# Fitting a helical minibinder to a bacterial AAA lid domain

A shallow patch of helices poses an awkward chemical problem. This site, on a bacterial ChlI/MoxR AAA lid domain-containing protein, mixes leucines and tyrosines with lysine, arginine and glutamine. A binder has to cover the greasy parts without stranding polar groups away from water.

The target sequence: MVLRYALSLVRTSRLKGSDAPEFVSKWVQYGASVRAAQYLILGGKARALTQGRYHVSFDDIRALARPVLRHRVLLNFHAESEGITSDQVVDQLVEAVPVPASQM

The starting 89-residue minibinder: QEEKIIQLILLIAGYMPMEVAQDLVSFMHEDLLKLRAKAPKMGDKKLAKKLAKLALKAAKEFFADDPKKVKRIKKAAKKGSKKFLKEQQ

Predicted complex (target, then binder):
């Protein structure tokens, strides 16, 4: 489930056209690659382990979104001219992508 | 401080295959927990050196049958630590 969530963050950053969130269409030149999802999972695992947990949670993936995606989402000149940062776009990605249904 | 440990791990992982990084992090579980407890009292340089040492320790213990992999992890820990310290400036 957390892998699917990480992949959804990455995939959403890459959307084009009418299926893309407005902020992605407006500000993102190149979205993150699948390698970024691998780093989200690794970072999430590291976070869980440093906190004494054995399972990666959706919160772990969300906490790693900024540091992992900051340098992997390339913004266009429109974003630069408006002073939009990668972190701001990453925050909107987290807000736009629902967590998958619980595995309960 | 926890965030810096994770940042260090991700930078070090950038210099090795992902599957190696995932195994290495799993092997370091107890050491990472202990490091998290001590990290508030550490500066960036000391933290980077300690994490690099722990990564090499785990590599020697769990990849003993693959000296080339141990060498790669040592090199990755050195490179990732240098990059981490540069980013803190």
């Amino acid at each position: 489930m957390v892998l699917r969530y990480a992949l959804s963050l990455v995939r959403t950053s890459r959307l084009k056209g009418s299926d893309a969130p407005e902020f992605v269409s407006k500000w993102v030149q190149y979205g993150a690659s699948v390698r970024a999802a691998q780093y989200l999972i690794l970072g999430g695992k590291a976070r869980a382990l440093t906190q004494g947990r054995y399972h990666v949670s959706f919160d772990d993936i969300r906490a790693l979104a900024r540091p992992v995606l900051r340098h992997r989402v390339l913004l266009n000149f429109h974003a630069e001219s408006e002073g939009i940062t990668s972190d701001q776009v990453v925050d909107q990605l987290v807000e736009a992508v629902p967590v998958p249904a619980s595995q309960m | 401080q926890e965030e810096k440990i994770i940042q260090l791990i991700l930078l070090i992982a950038g210099y090795m295959p992902m599957e190696v990084a995932q195994d290495l992090v799993s092997f370091m579980h107890e050491d990472l927990l202990k490091l998290r407890a001590k990290a508030p009292k550490m500066g960036d340089k000391k933290l980077a050196k300690k994490l690099a040492k722990l990564a090499l320790k785990a590599a020697k213990e769990f990849f003993a049958d693959d000296p080339k992999k141990v060498k790669r992890i040592k090199k990755a820990a050195k490179k990732g630590s240098k990059k981490f310290l540069k980013e803190q400036q």

All structures and outcomes here came from a prediction model, and real binding may differ. Each step edited the template, meaning the best design up to that point, and was compared with it. Edits always refer to the binder, and because they came in groups, explanations are inferences.

## Step 1: I5Y+I6V+R36W

In helix 1, I5 grazed target T50 and I6 rested against target A46 and R47. R36, in helix 3, lay on T50 and hydrogen-bonded to its backbone.

According to the model, these edits likely diminished binding severely. The binder could no longer be placed reliably, so there were no new contacts to read. Two bulky aromatics near T50, a shortened I6 or the loss of arginine could each have contributed.

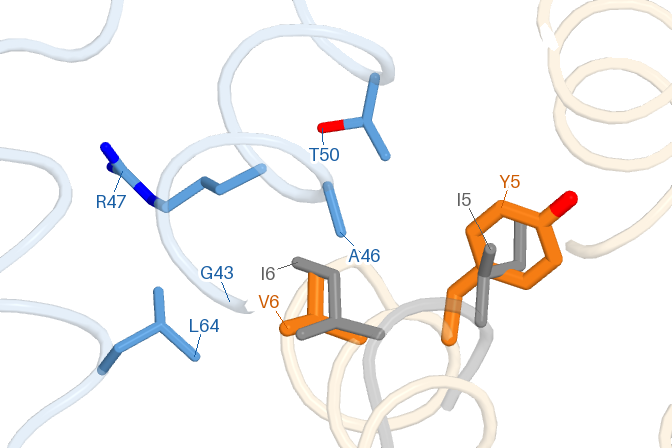
I6V and I5Y near target A46, R47 and T50, with old side chains in gray, new ones in orange and target residues in blue. The close-ups each come from a single predicted structure, whose polar contacts are dashed; the text goes by what most predictions agree on, which may be fewer bonds.

## Step 2: I6A+M18K+Q22D

Alongside I6, this step changed two helix 2 residues: M18, which covered target Q38, Y39 and L42, and Q22, which also met L42.

With these edits introduced, the predicted verdict was heavy impairment. Again no trustworthy pose emerged. Trimming one hydrophobic side chain and putting charges beside a target leucine plausibly removed much of the nonpolar fit.

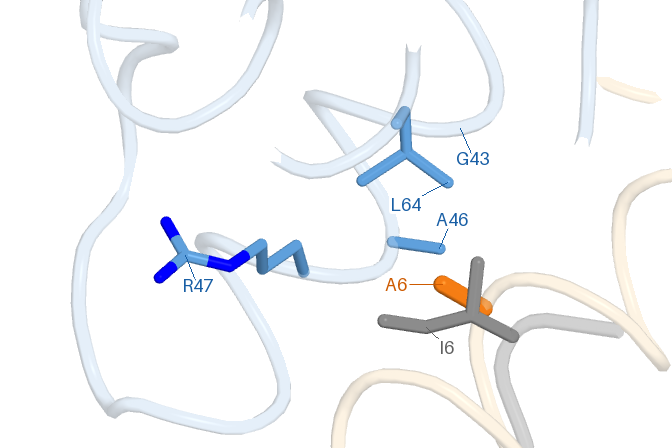
I6A beside target G43, A46, R47 and L64.

## Step 3: E2D+V25A

E2, in the N-terminal loop, leaned on target Q51 and hydrogen-bonded to it. V25, in helix 2, sat on target L42 and K45.

The thing to know about this pair is that it weakened the modelled interaction. Its placement was uncertain, but both replacements were shorter and may have fallen short of their partners.

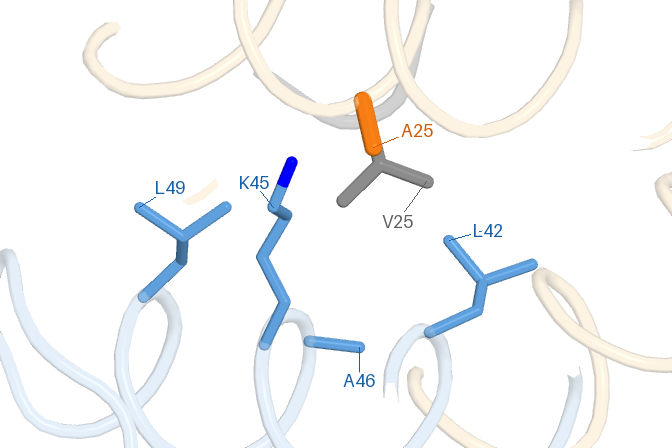
V25A among target L42, K45, A46 and L49.

## Step 4: F27A+L33K+K50E

L33, in helix 3, brushed the target from L49 to G52. Neither F27 in helix 2 nor K50 in helix 4 had a lasting target contact.

These edits on the binder sent predicted binding up, and they became part of the template. K33 settled against target G52, and binder L32 gained target L49 and T50, while binder H29 let go of L49 and Y54. Lysine may suit this edge because its carbon chain can lie on the surface with its charge in water. A27 and E50 stayed off the target, so any contribution was presumably indirect.

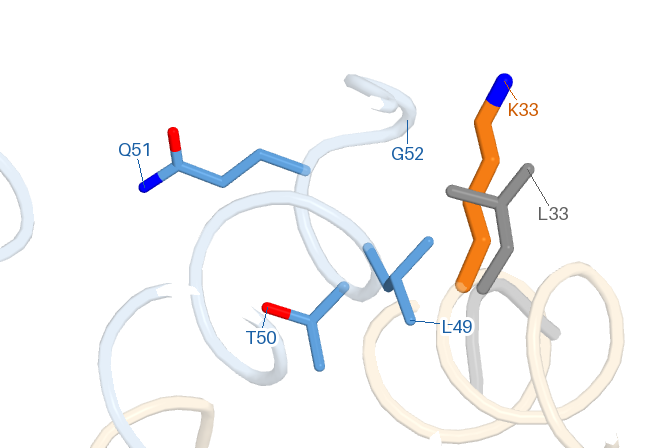
L33K beside target L49, T50, Q51 and G52.

## Step 5: G14E+Q22N+H29G

G14, in helix 1, skimmed target Y39, and Q22 rested on target L42. H29, in the loop after helix 2, now only grazed target L49.

The model suggested that this trio enhanced binding, and it was carried forward. E14 lay against Y39, N22 hydrogen-bonded to target K45 through both side chain and backbone, and binder K33 added target T50. G29 remained marginal. The shorter amide at 22 may have been better placed to meet the lysine.

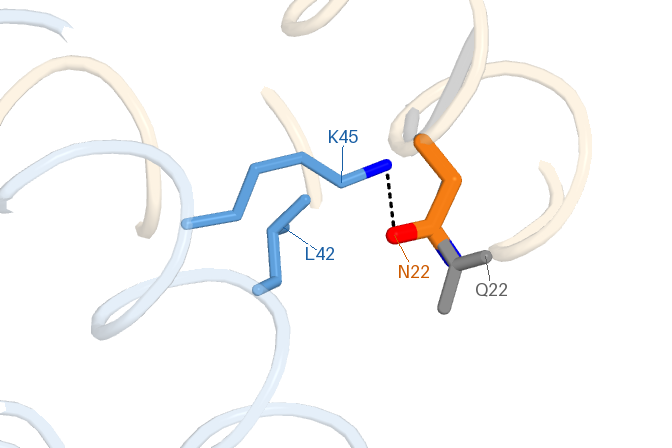
Q22N next to target L42 and K45.

## Step 6: V25M+S26Q

In helix 2, V25 nestled among target L42, K45 and A46, while S26 hydrogen-bonded to K45.

Once these edits were in, the computed verdict was severe impairment. M25 reached target L49 as well, but Q26 lost the hydrogen bond. Binder N22 lost its backbone bond to K45, I9 left target A46 and L32 left target T50. The longer side chains may have propped the surfaces apart.

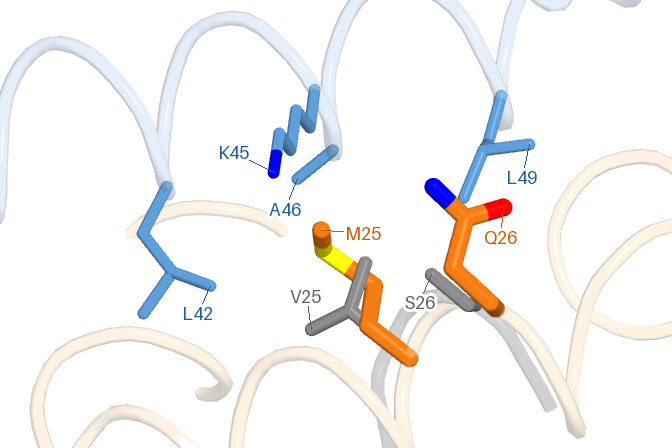
V25M and S26Q facing target L42, K45, A46 and L49.

## Step 7: M18D+S26G+K33L

M18 spanned target Q38, Y39 and L42, S26 bonded to target K45, and K33 lay across target T50 and G52.

This combination weakened the predicted interaction. D18 formed a salt bridge with target R35 and kept Q38, but gave up Y39 and L42. G26 had no hydroxyl for K45, and L33 added target Q51. An exposed salt bridge was probably poor payment for the lost hydrophobic cover and hydrogen bond.

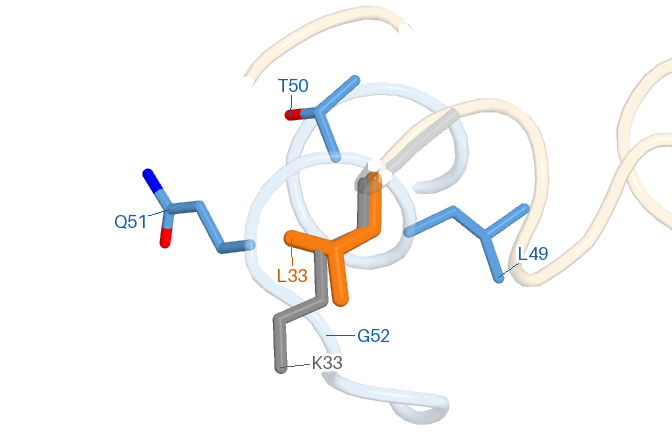
K33L along target L49, T50, Q51 and G52.

## Step 8: E14R+E30Q

E14 rested on target Y39, and E30, in helix 3, just reached target Y54.

With this pair on the binder, expected binding was about flat, and the template stayed. R14 drew back from Y39, while Q30 settled onto target G52 and Y54. Either the changes offset each other or neither mattered much.

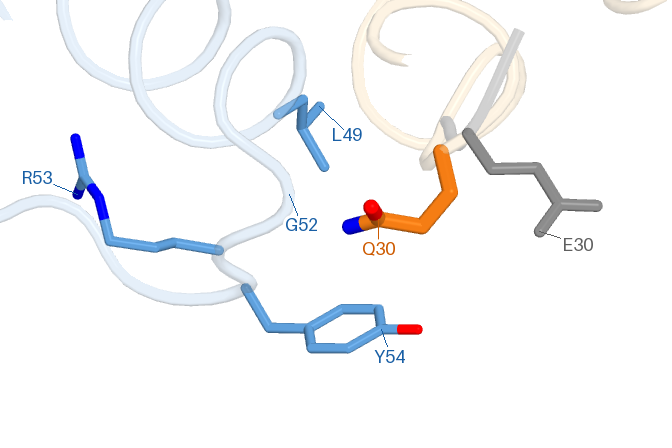
E30Q near target G52 and Y54.

## Step 9: E14P+G29M+K33R

E14 lay on target Y39, G29 grazed target L49, and K33 covered target T50 and G52.

By the model's account, these edits likely cut binding sharply. M29 gained L49 and target Y54, but P14 hardly met Y39 and R33 kept only G52. Binder I9 shifted from target A46 to L42, and binder E2 and L32 lost packing too. Proline lacks a backbone NH and may have distorted helix 1, though arginine at 33 was also a suspect.

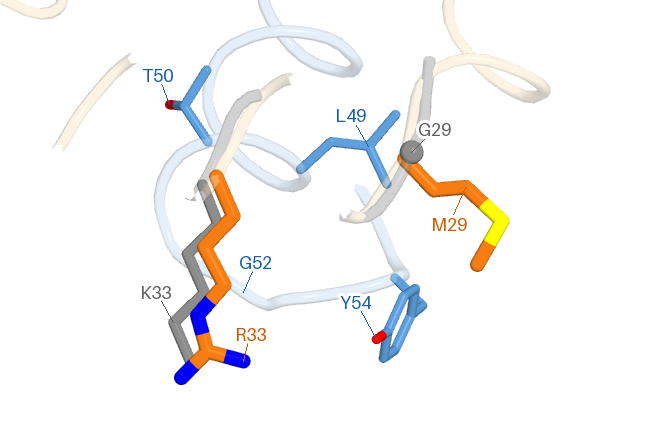
K33R and G29M beside target L49, T50, G52 and Y54.

## Step 10: N22Q+V25M

N22 hydrogen-bonded to target K45, and V25 fitted against target L42, K45 and A46.

Introducing both brought a forecast of major impairment. Q22 lost its hold on K45, as did binder S26, and M25 traded K45 for target L49. Just as in step 6, binder I9 left A46 and L32 left target T50. That repetition pointed to methionine being too large at 25, although it was never tested alone.

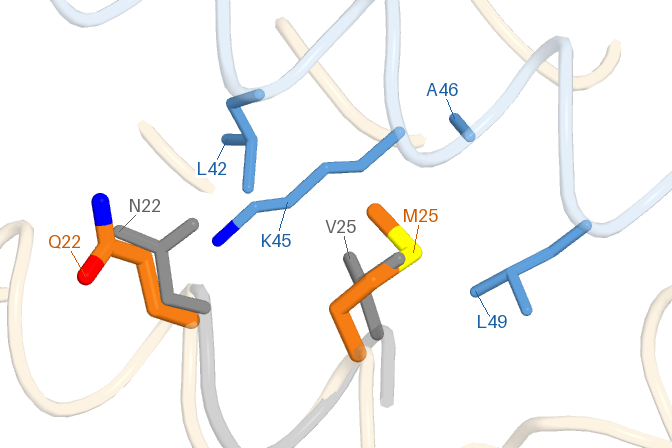
V25M and N22Q against target L42, K45, A46 and L49.

## Step 11: I9W+L32H

I9, in helix 1, sat on target A46. L32, in helix 3, sat on target L49 and T50.

The main point about this pair is that it greatly weakened the modelled interaction. W9 added target L42, H32 added A46, and binder E14 found a salt bridge to target R72. However, binder M18 left L42, and N22 and S26 each lost a hydrogen bond to target K45. Rings in the middle of the interface may have displaced helix 2.

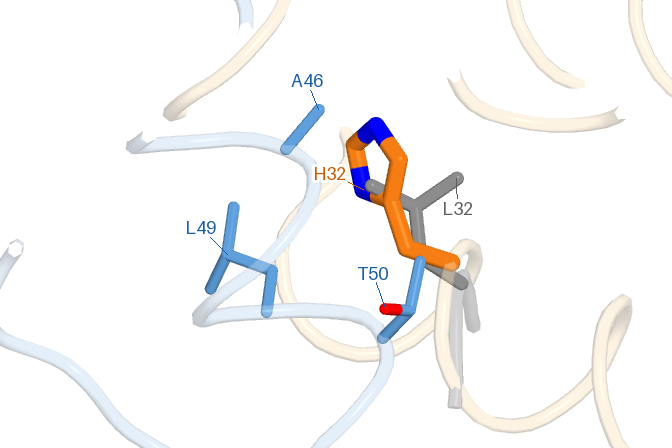
L32H over target A46, L49 and T50.

## Step 12: E2P+E61K

E2 formed a salt bridge with target R47 and hydrogen-bonded to target Q51. E61, in helix 4, had no regular target partner.

These edits raised predicted binding and joined the template. P2 gave up the polar contacts to rest on target P67, and binder E30 closed onto target Y54. Proline is often comfortable just before a helix, and its ring offered a nonpolar contact. K61 stayed off the target, though the charge reversal might have helped indirectly.

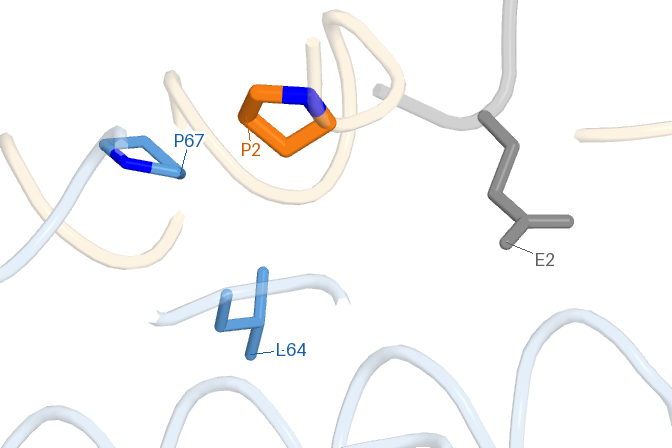
E2P near target L64 and P67, with the old binder laid onto the new pose.

## Step 13: Q1S+R36A

Q1, at the binder's tip, brushed target R70, and R36 lay on target T50.

The model indicated little effect on binding, so the template was kept. S1 had no persistent contact, while A36 still met T50. Binder P2, E30 and L32 each shed some packing without evident cost. The long arginine at 36 appeared dispensable.

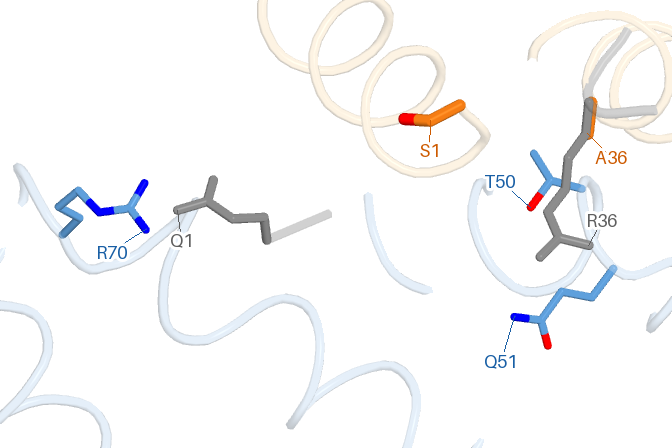
R36A and Q1S with target T50, Q51 and R70.

## Step 14: E3L+A21R+K33R

E3, in the N-terminal loop, grazed target T50. A21, in helix 2, touched target L42, and K33 lay on T50 and target G52.

With these in place, the predicted verdict was steep impairment. L3 skimmed target A63, L64 and P67, and R33 kept only T50. R21 still met L42, but binder M18 lost both L42 and target Y39, and P2 left P67. A large charged group at 21 may have disturbed the hydrophobic patch, although K33R had also featured in step 9.

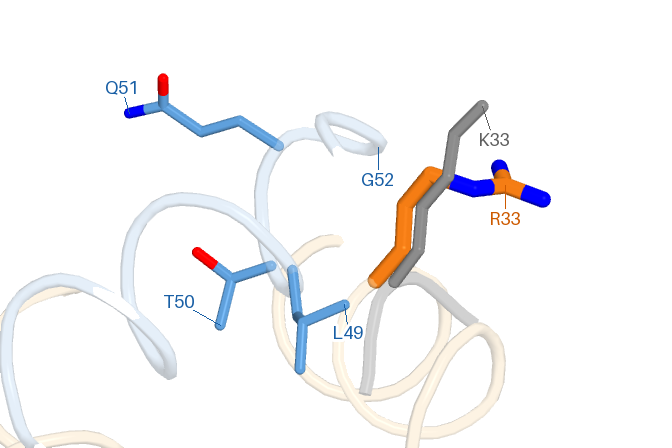
K33R beside target L49, T50, Q51 and G52.

## Step 15: L10H+A13S+E14M

All three sat in helix 1: L10 on target L42, A13 lightly against target Y39 and L42, and E14 on Y39.

This set left the computed interaction much as it was, and was not adopted. H10 turned to Y39 and target V68, S13 stayed peripheral and M14 kept Y39. Binder E87 gained a salt bridge to target R70, while P2, I6 and A21 lost some packing. This stretch seemed able to swap one contact for another.

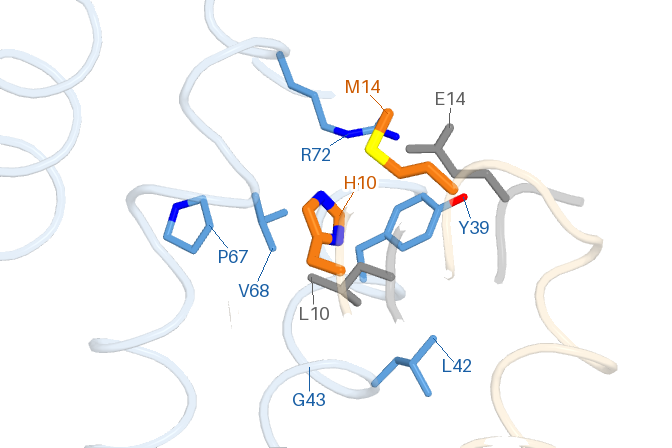
L10H and E14M near target Y39, L42 and V68.

## Step 16: G29R+R36G

G29 sat just within reach of target L49, and R36 rested on target T50.

On the binder, the pair left predicted binding roughly level, and the template stood. R29 lay on L49 and target Y54, while G36 nearly lost T50. Binder I5 and L10 gained contacts as E30 and K33 lost some. Arginine may simply have taken over Y54 from E30.

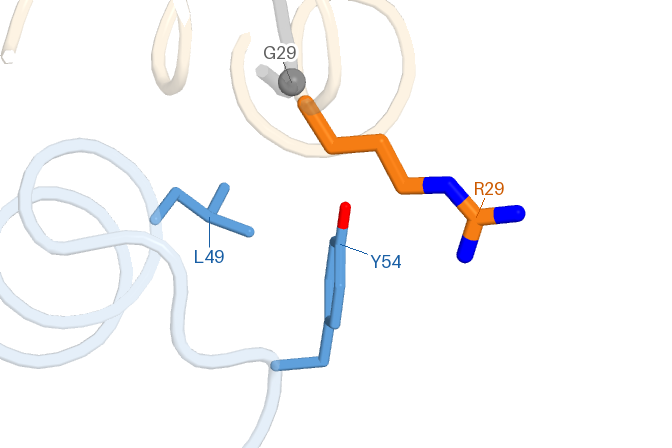
G29R against target L49 and Y54.

## Step 17: P2D+L10V+G29S

P2 touched target P67, L10 touched target L42, and G29 skimmed target L49.

Going by the model, these edits likely diminished binding. D2 found no stable partner, V10 moved to target Y39, and S29 met L49. Binder E3 picked up P67 and E14 paired with target R72, but L32 left L49 and E30 lost its packing and hydrogen bond with target Y54. Loosening helix 3 may have outweighed the gains.

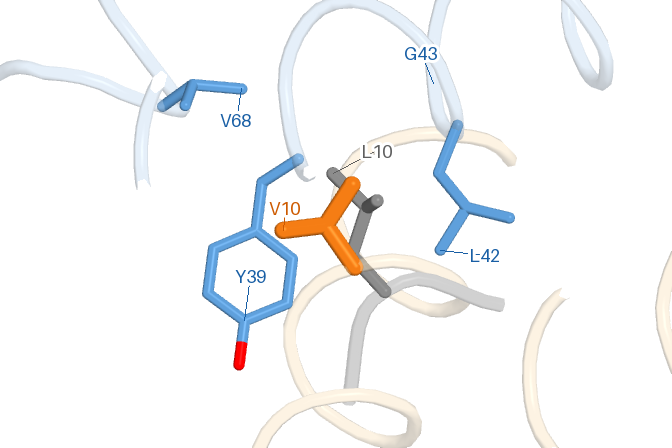
L10V among target Y39, L42, G43 and V68.

## Step 18: E3H+A21M

E3 made only glancing contact with target T50, and A21 sat against target L42.

When these were introduced, the modelled verdict was improvement, and both were kept. H3 had no consistent target contact, while M21 stayed on L42. Binder I5 gained T50, I9 gained L42 and A13 gained target Y39, as L10 and E14 lost their packing. Methionine probably covered the leucine more fully than alanine, without the charge that arginine brought.

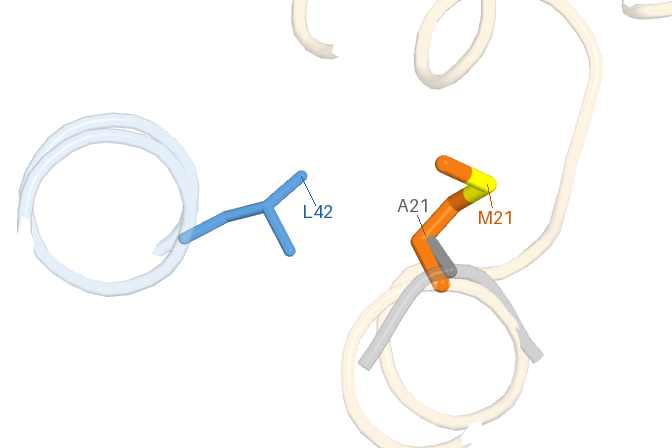
A21M against target L42.

## What this target wants

The step 18 design was the best overall, with a confidently modelled interface and predicted binding far better than the start. It carried E2P+E3H+G14E+A21M+Q22N+F27A+H29G+L33K+K50E+E61K.

The final sequence: QPHKIIQLILLIAEYMPMEVMNDLVSAMGEDLKKLRAKAPKMGDKKLAKELAKLALKAAKKFFADDPKKVKRIKKAAKKGSKKFLKEQQ

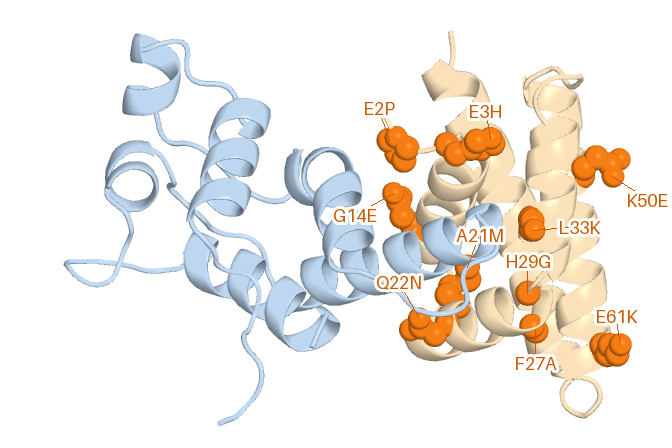
The final complex, with the target in pale blue, the binder in pale orange and side chains that differ from the start as orange spheres.

The predictions favored a nonpolar core over target Y39, L42 and A46, built from isoleucines at binder positions 6 and 9, methionines at 18 and 21, and a compact valine at 25. Binder L32 extended that cover to target L49 and T50, and P2 rested on target P67.

Around the core, they favored polar side chains of the appropriate reach: a small hydroxyl at binder 26 for target K45, E30 for target Y54, and lysine at 33 across target T50 and G52. Asparagine at 22 arrived with an improvement, though its bonds to K45 were not a firm feature of the final interface. Binder positions 14, 29 and 36 each accepted quite different side chains in some combinations.

The predictions argued against charges at binder 18 or 21, shrinking 6, changing the size of 25, rings at 9 and 32, proline at 14 and arginine at 33, with the caveat that none was tested alone. Extra contacts and new salt bridges did not pay when the packing on target L42 or the hydrogen bonds to target K45 gave way.